# Substitutions in a nanobody against an archaeal CBS domain protein

The target was a CBS domain-containing protein from Archaea.

Target sequence: MRMDMFFSLLKKVRIREAMKSGVITVGLESTVHEVLKSLTENHVSGLVVVDEFGETWGVISSIDVIAALKDKSVEEINGLTAEDIMTPQAIEIGPEKTLEDAARVMAEKGIHRLVIGHPHEGRRVPVGIITATDIIRELKKEMS

Starting nanobody, numbered sequentially along the chain: EVQLVESGGGLVQAGGSLRLSCVASGIDFELRAMAWYRQPPGNERDWVATIRDSRAIYADSVKGRFTVSRDNAKNTLYLQMNSLEPEDTATYYCWDHYNQIWGQGTLVTVSS

The two are predicted to dock like this:
Amino acid sequence: MRMDMFFSLLKKVRIREAMKSGVITVGLESTVHEVLKSLTENHVSGLVVVDEFGETWGVISSIDVIAALKDKSVEEINGLTAEDIMTPQAIEIGPEKTLEDAARVMAEKGIHRLVIGHPHEGRRVPVGIITATDIIRELKKEMS
Amino acid sequence: EVQLVESGGGLVQAGGSLRLSCVASGIDFELRAMAWYRQPPGNERDWVATIRDSRAIYADSVKGRFTVSRDNAKNTLYLQMNSLEPEDTATYYCWDHYNQIWGQGTLVTVSS
């Protein structure tokens, strides 16, 4: 199966059409407890970490949390913040791009989620998240 | 037009130091989140450090050895690299988060 054929089904779908509504954020200084609370209460597998101006600094997945905490005492964990455990993400994508664009970035970088960013007054602010699962869901729909 | 031009790469012995520069033009540099990435030979581009205003964060592999800084009057981003190891050998790239633009890269080779 050629990659061109696989991704061609996604050319007609804009990211804004497939992304999850809303973005769940935490601050750079948020505690691990607050991160865990946000993940579980919002039923999401990932959060966007923002600064006090709302600009994206990174992402936290459930897997990232597990990896960061697995060898730490409760006292060490209580000293950690979102900044300490996040995956920094300097590359984003705009909501006007296609799912093909998102899939290529995910494949090239070996990542499973992408922050949807929007430039606003000299900063990039998050407006959504799109995941590999979202892309697969849309691909299945287009194949039907 | 946004341009990022890296310089300062070269050959250095293990344990040595090197300072990279990235001169930016065509942006409001003072407010931008800027980053350094590196691409080891035959590998993917890896994140190294990010700075915005005075706040900086680092990849675990470089913490305590590398320092990112900026000079807003010169529109220049710096990466001070100390205690260099052969594993630090890579092409180093400057990244403008706002515009999503790379520089051309500067090669750093660390010999044992």
């Amino acid at each position: 199966m050629r990659m061109d054929m696989f991704f061609s089904l996604l050319k007609k779908v804009r990211i804004r059409e497939a992304m999850k509504s809303g973005v769940i954020t935490v601050g750079l200084e948020s505690t691990v407890h607050e991160v865990l609370k946000s993940l579980t209460e919002n039923h999401v597998s990932g959060l966007v970490v923002v600064d006090e101006f709302g600009e994206t600094w990174g992402v936290i997945s459930s897997i990232d949390v597990i990896a960061a905490l697995k060898d730490k005492s409760v006292e060490e964990i209580n000293g950690l913040t979102a900044e300490d455990i996040m995956t920094p993400q300097a590359i984003e994508i705009g909501p006007e791009k296609t799912l093909e664009d998102a899939a290529r970035v995910m494949a090239e970088k070996g990542i499973h989620r992408l922050v949807i960013g929007h430039p606003h007054e000299g900063r990039r602010v998050p407006v959504g998240i799109i995941t590999a699962t979202d892309i697969i869901r849309e691909l299945k729909k287009e194949m039907s | 037009e946004v341009q990022l031009v890296e310089s300062g790469g070269g050959l250095v012995q293990a344990g040595g130091s090197l300072r990279l520069s990235c001169v930016a033009s065509g942006i409001d540099f003072e407010l931008r989140a800027m980053a350094w990435y590196r691409q080891p030979p035959g590998n993917e581009r890896d994140w190294v450090a990010t700075i915005r205003d005075s706040r900086a964060i680092y990849a675990d592999s470089v913490k305590g050895r590398f320092t990112v800084s900026r000079d807003n009057a010169k529109n220049t981003l710096y990466l001070q690299m100390n205690s260099l190891e052969p594993e630090d050998t890579a092409t180093y790239y400057c990244w403008d988060h706002y515009n999503q633009i790379w520089g051309q890269g500067t090669l750093v080779t660390v010999s044992s």

All structures and outcomes described here were predicted by computation, not measured in an assay.

## Y98T

In the binder's CDR3 loop, Y98 lay against target P119, G122 and R123, and its backbone hydrogen-bonded to target R124. Y98T rendered the binder far less potent in the prediction. No reliable binding pose emerged, perhaps because a small, polar side chain suited this patch poorly. The starting sequence remained the working design.

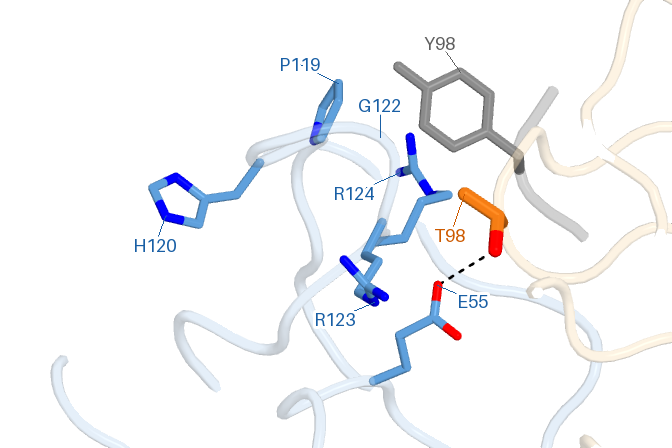
Y98T near target P119, G122, R123 and R124, with the old side chain gray, the new one orange and target residues blue. In every panel, a dashed line is a polar contact in that particular model; some don't hold up in repeat predictions, and the text doesn't count them.

## I57R

Binder I57, in CDR2, touched target W57, E83 and P88. The I57R mutant was expected to bind less avidly than the working design and was set aside. Arginine formed a salt bridge with E83 but lost P88, suggesting that the charge pair did not repay the lost nonpolar packing.

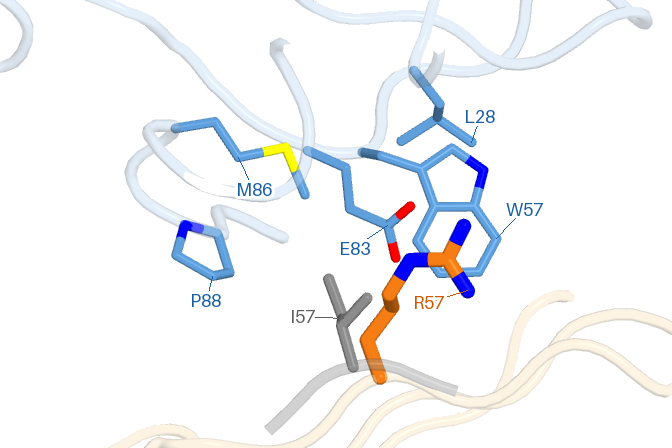
I57R beside target W57, E83 and P88.

## R52L

Binder R52, also in CDR2, rested against target E55 and W57 and formed a salt bridge with that glutamate. Following R52L, the modelled complex was less stable. Leucine still touched both residues and reached target R123, so the missing charge was the likely cause.

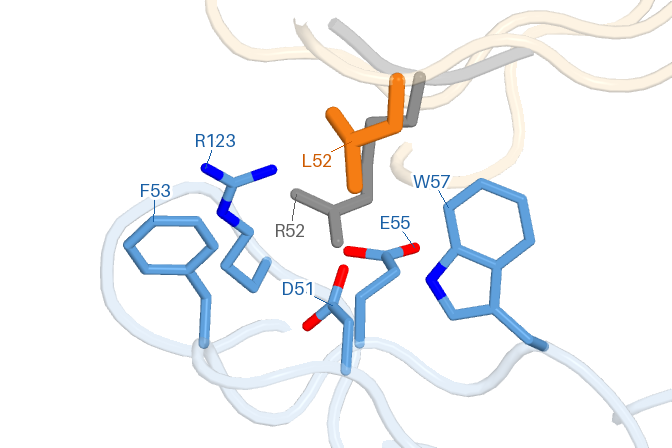
R52L among target E55, W57 and R123.

## R52I

The same arginine, with its salt bridge to target E55, was next replaced by isoleucine. The predicted outcome was a destabilized complex. Isoleucine touched only target W57, and a new backbone hydrogen bond from binder R45 to target K109 apparently could not compensate. R52 was retained.

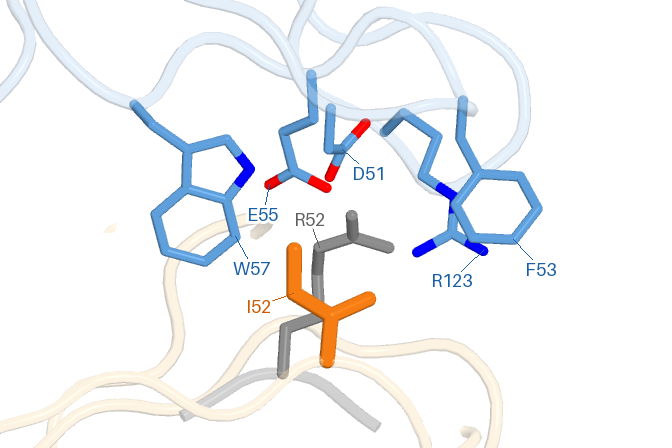
R52I beside target E55 and W57.

## R52Y and W95D

This design combined R52Y with a substitution at binder W95, a CDR3 residue that contacted target A90 and I91 and hydrogen-bonded to the A90 backbone. In short, much worse binding was predicted. The binder could not be placed with confidence, and either substitution might have been responsible.

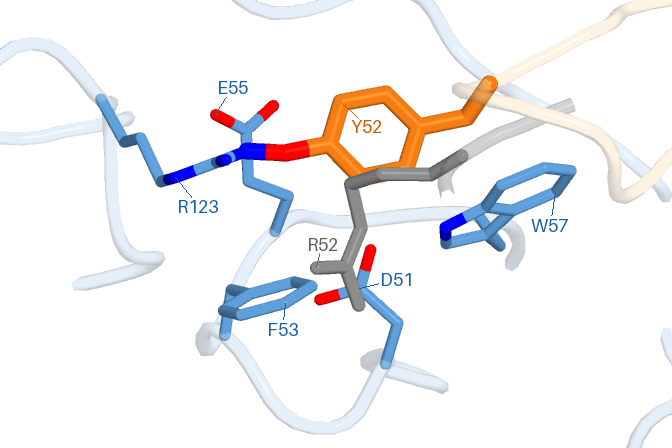
R52Y, from the paired substitutions, near target D51, E55 and W57.

## R52Y

Here tyrosine alone replaced the arginine that met target E55 and W57. Versus the working design, R52Y was computed to bind far worse. Again no dependable pose emerged, so this substitution was damaging even without W95D. The rigid ring may have added a poor fit to the loss of charge.

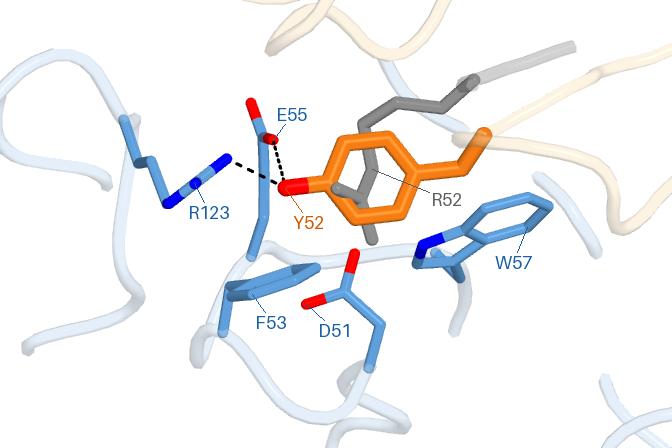
R52Y near target F53, E55 and W57.

## I51M

Binder I51, in CDR2, had no persistent contact with the target. I51M left predicted potency about the same and was not adopted. Methionine made no lasting contact either, which probably explained the indifference.

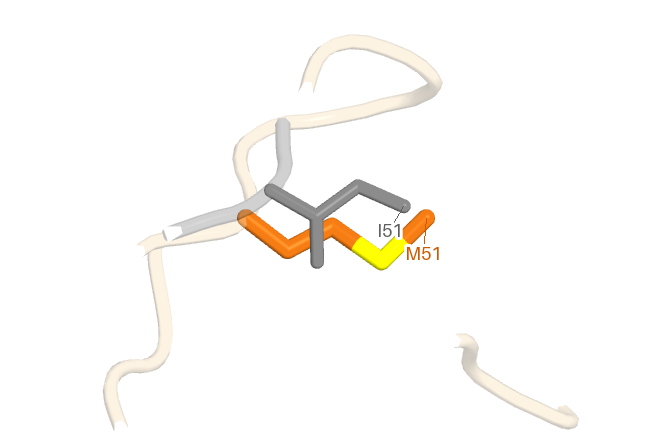
I51M, with no target residue near enough to be shown.

## R55F

Binder R55, in CDR2, lay against target L28 and W57 and formed salt bridges with target E29 and E83. The R55F mutant was expected to bind far less avidly than the working design. It had no trustworthy pose, plausibly because phenyl rings cannot pair with carboxylates as arginine does.

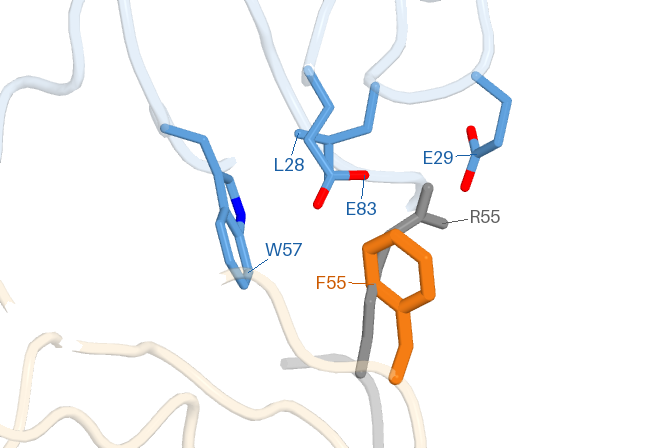
R55F near target L28, E29, W57 and E83.

## R32S and I57R

Binder R32, in CDR1, hydrogen-bonded to the backbone of target G122, while binder I57 touched target W57, E83 and P88. Following R32S and I57R, the complex was predicted to be far less stable. Its geometry was uncertain. Since I57R alone had cost less, R32S probably added to the damage.

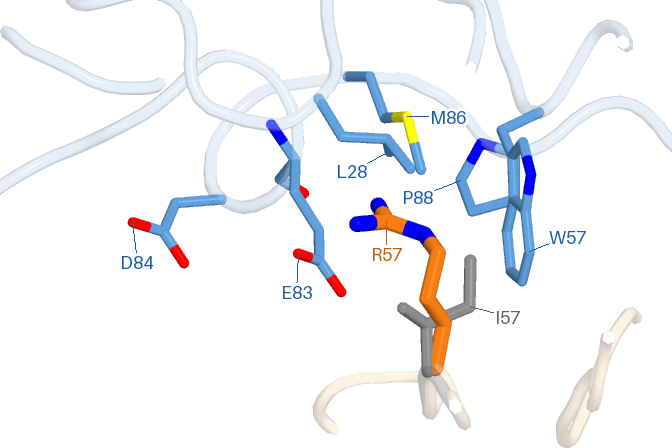
I57R near target W57, E83 and P88, with the variant overlaid on the earlier design's pose.

## I51K and Y98S

This design altered binder I51, which lacked steady contacts, and Y98, which lay against target P119, G122 and R123. The computed outcome was strong destabilization, and the working design stayed unchanged. No credible pose was found. Serine echoed the small, polar threonine tried earlier, although the lysine could also have contributed.

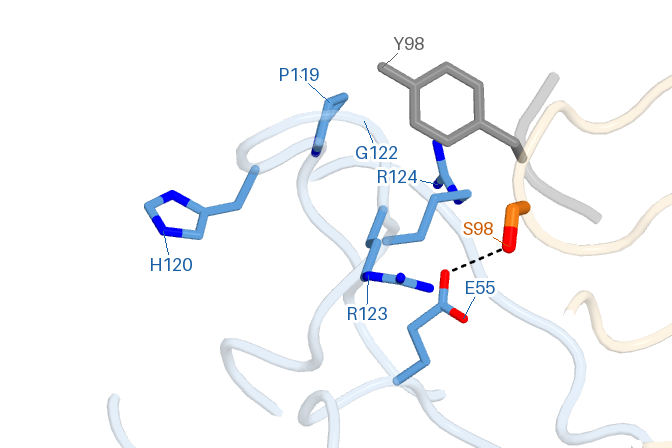
Y98S near target P119, G122, R123 and R124.

## Q100W

Binder Q100, in CDR3, hydrogen-bonded to the backbone of target A90 and E92 and touched E92 and R124. In brief, Q100W was predicted to improve binding, and it entered the working design.

Tryptophan gave up those hydrogen bonds but spread across target E92, I93, G94, G117 and R124. Binder Y37 and T50 also gained hydrogen bonds to target Q89. Glycines leave the backbone exposed to a broad, flat ring, and this wider packing probably outweighed the lost bonds.

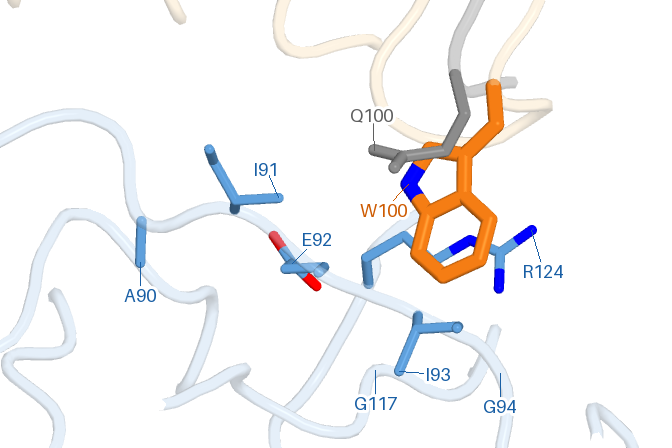
Q100W among target E92, I93, G94, G117 and R124.

## R52F

In the new working design, binder R52 formed salt bridges with target D51 and E55 and touched W57, but it sat near the like charge of target R123. Versus that design, R52F was modelled to bind far worse and was dropped. No pose could be assigned reliably. Any relief from repulsion seemed minor beside the loss of the acidic partners.

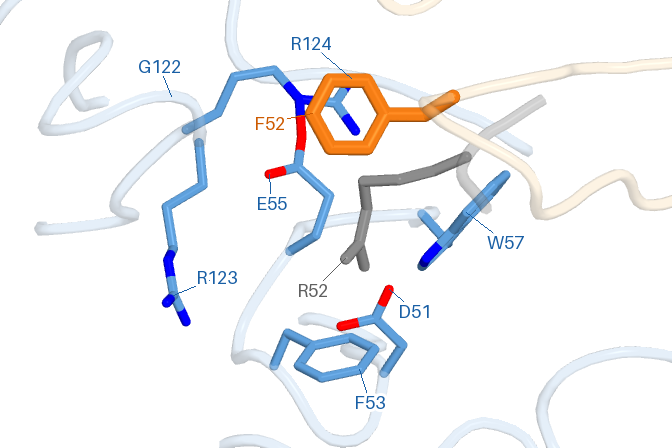
R52F near target D51, E55, W57 and R123.

## A33K

Binder A33, in CDR1, only grazed target E55. A33K rendered the binder far more potent in the prediction and was carried forward with Q100W.

Lysine lay along target E55 and W57 and hydrogen-bonded to the backbone of T56, while binder R52 gained contact with target F53. The long side chain likely filled space that alanine had left open. The acidic surroundings may have helped, although the lysine formed no salt bridge.

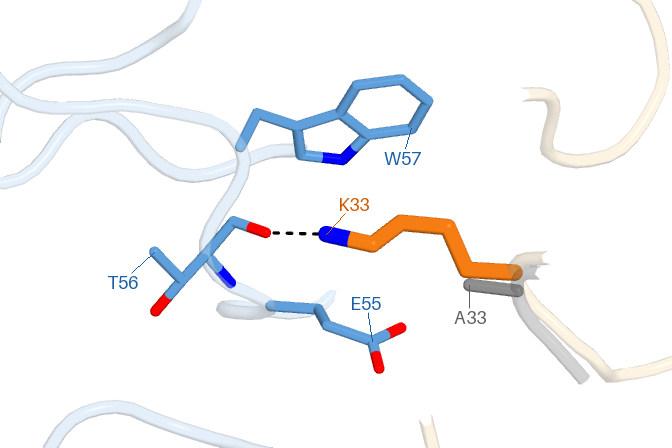
A33K beside target E55, T56 and W57.

## H97F and W100Q

Binder H97, in CDR3, hydrogen-bonded to target E55 and E92 and touched R124, while binder W100 covered the patch around target G94. The H97F and W100Q double mutant was expected to bind far less avidly, and neither substitution was kept.

Phenylalanine touched target Q89 and made a backbone hydrogen bond to R124, but lost the glutamates. Glutamine bonded to the target E92 backbone and packed only against R124, and binder T50 lost its bond to Q89. Both substitutions probably contributed, though H97F was never tried alone.

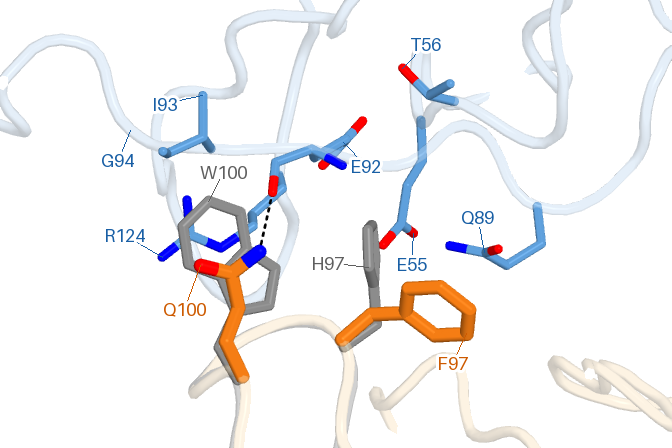
H97F and W100Q among target E55, Q89, E92 and R124.

## R55E

This substitution reversed the charge of binder R55, the partner of target E29 and E83. Following R55E, the modelled complex was less stable, so arginine stayed. Glutamate still touched target W57 but lost the salt bridges and lay near E83, where repulsion was likely.

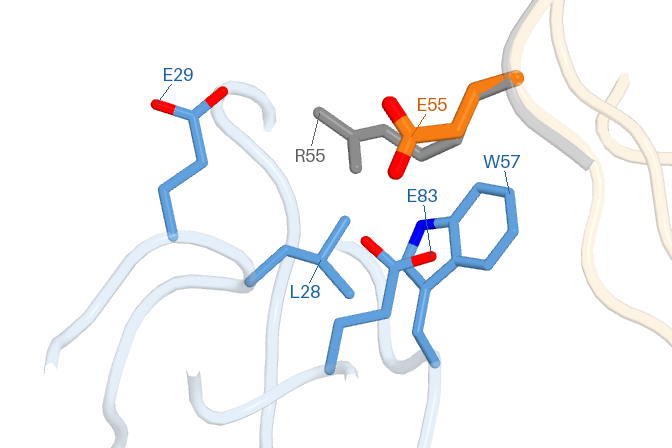
R55E near target E29, W57 and E83.

## R55G

Glycine removed the same binder side chain, which had spanned target L28, E29, W57 and E83. The predicted outcome was a greatly destabilized complex. Only a glancing contact with target W57 remained. Since even glutamate had cost less, packing against that tryptophan appeared to matter alongside charge.

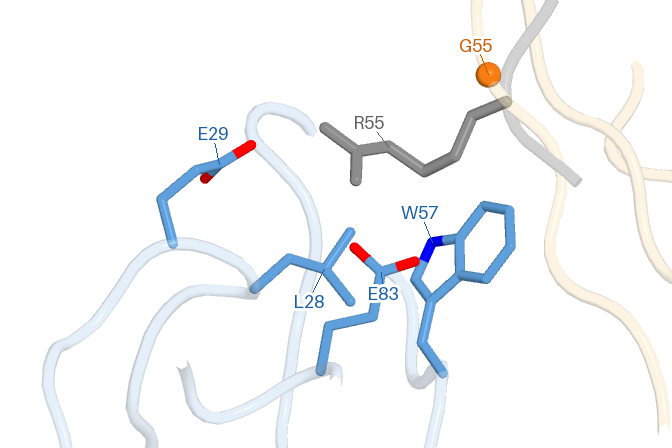
R55G near target L28, E29, W57 and E83.

## Y98V and N99D

Binder Y98 still contacted target P119, G122, R123 and R124, while its neighbor N99 merely brushed R124. In short, better binding was predicted for Y98V with N99D, and both joined the working design.

Valine lost P119 but kept the other contacts, and aspartate still only brushed R124. Binder H97 gained a backbone hydrogen bond to R124, while binder K33 lost its packing against target E55. Nonpolar valine may have suited the site better than the similarly shaped threonine, and aspartate may have been attracted to the target's arginines. Neither substitution was isolated, however, and the working design had changed since Y98T.

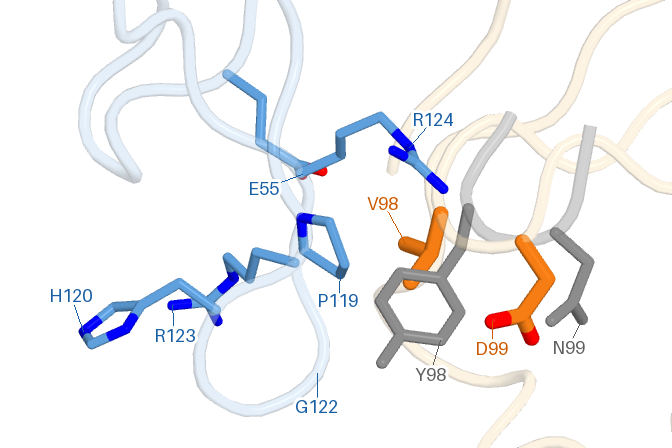
Y98V and N99D near target P119, G122, R123 and R124.

## Q100W, A33K, Y98V and N99D together

The best design carried these four substitutions. It had a confidently modelled interface and was predicted to bind far better than the starting nanobody.

Final sequence: EVQLVESGGGLVQAGGSLRLSCVASGIDFELRKMAWYRQPPGNERDWVATIRDSRAIYADSVKGRFTVSRDNAKNTLYLQMNSLEPEDTATYYCWDHVDWIWGQGTLVTVSS

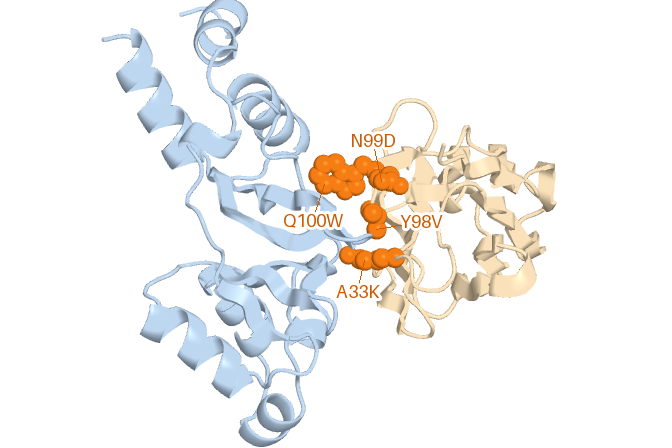
The whole final complex, with the target pale blue, the binder pale orange and side chains that differ from the start as orange spheres.

## What the target wanted from a binder

The predictions favored long, positive side chains around target W57 and its acidic neighbors. Binder R52 paired with target D51 and E55, binder R55 with target E29 and E83, and binder K33 reached the target T56 backbone. Binder position 57, however, fared better with isoleucine than with arginine.

In CDR3, they favored a broad aromatic ring at position 100 and, less certainly, hydrogen-bonding histidine at 97 and valine at 98 together with aspartate at 99. Binder Y37, W47 and T50 supported the interface around target Q89, and binder E44 paired with target K109, although these positions were never varied.

The predictions argued against uncharged replacements at binder position 52, especially aromatic ones, and against aromatic, acidic or absent side chains at 55. Small polar residues at 98 also fared poorly in the designs that carried them.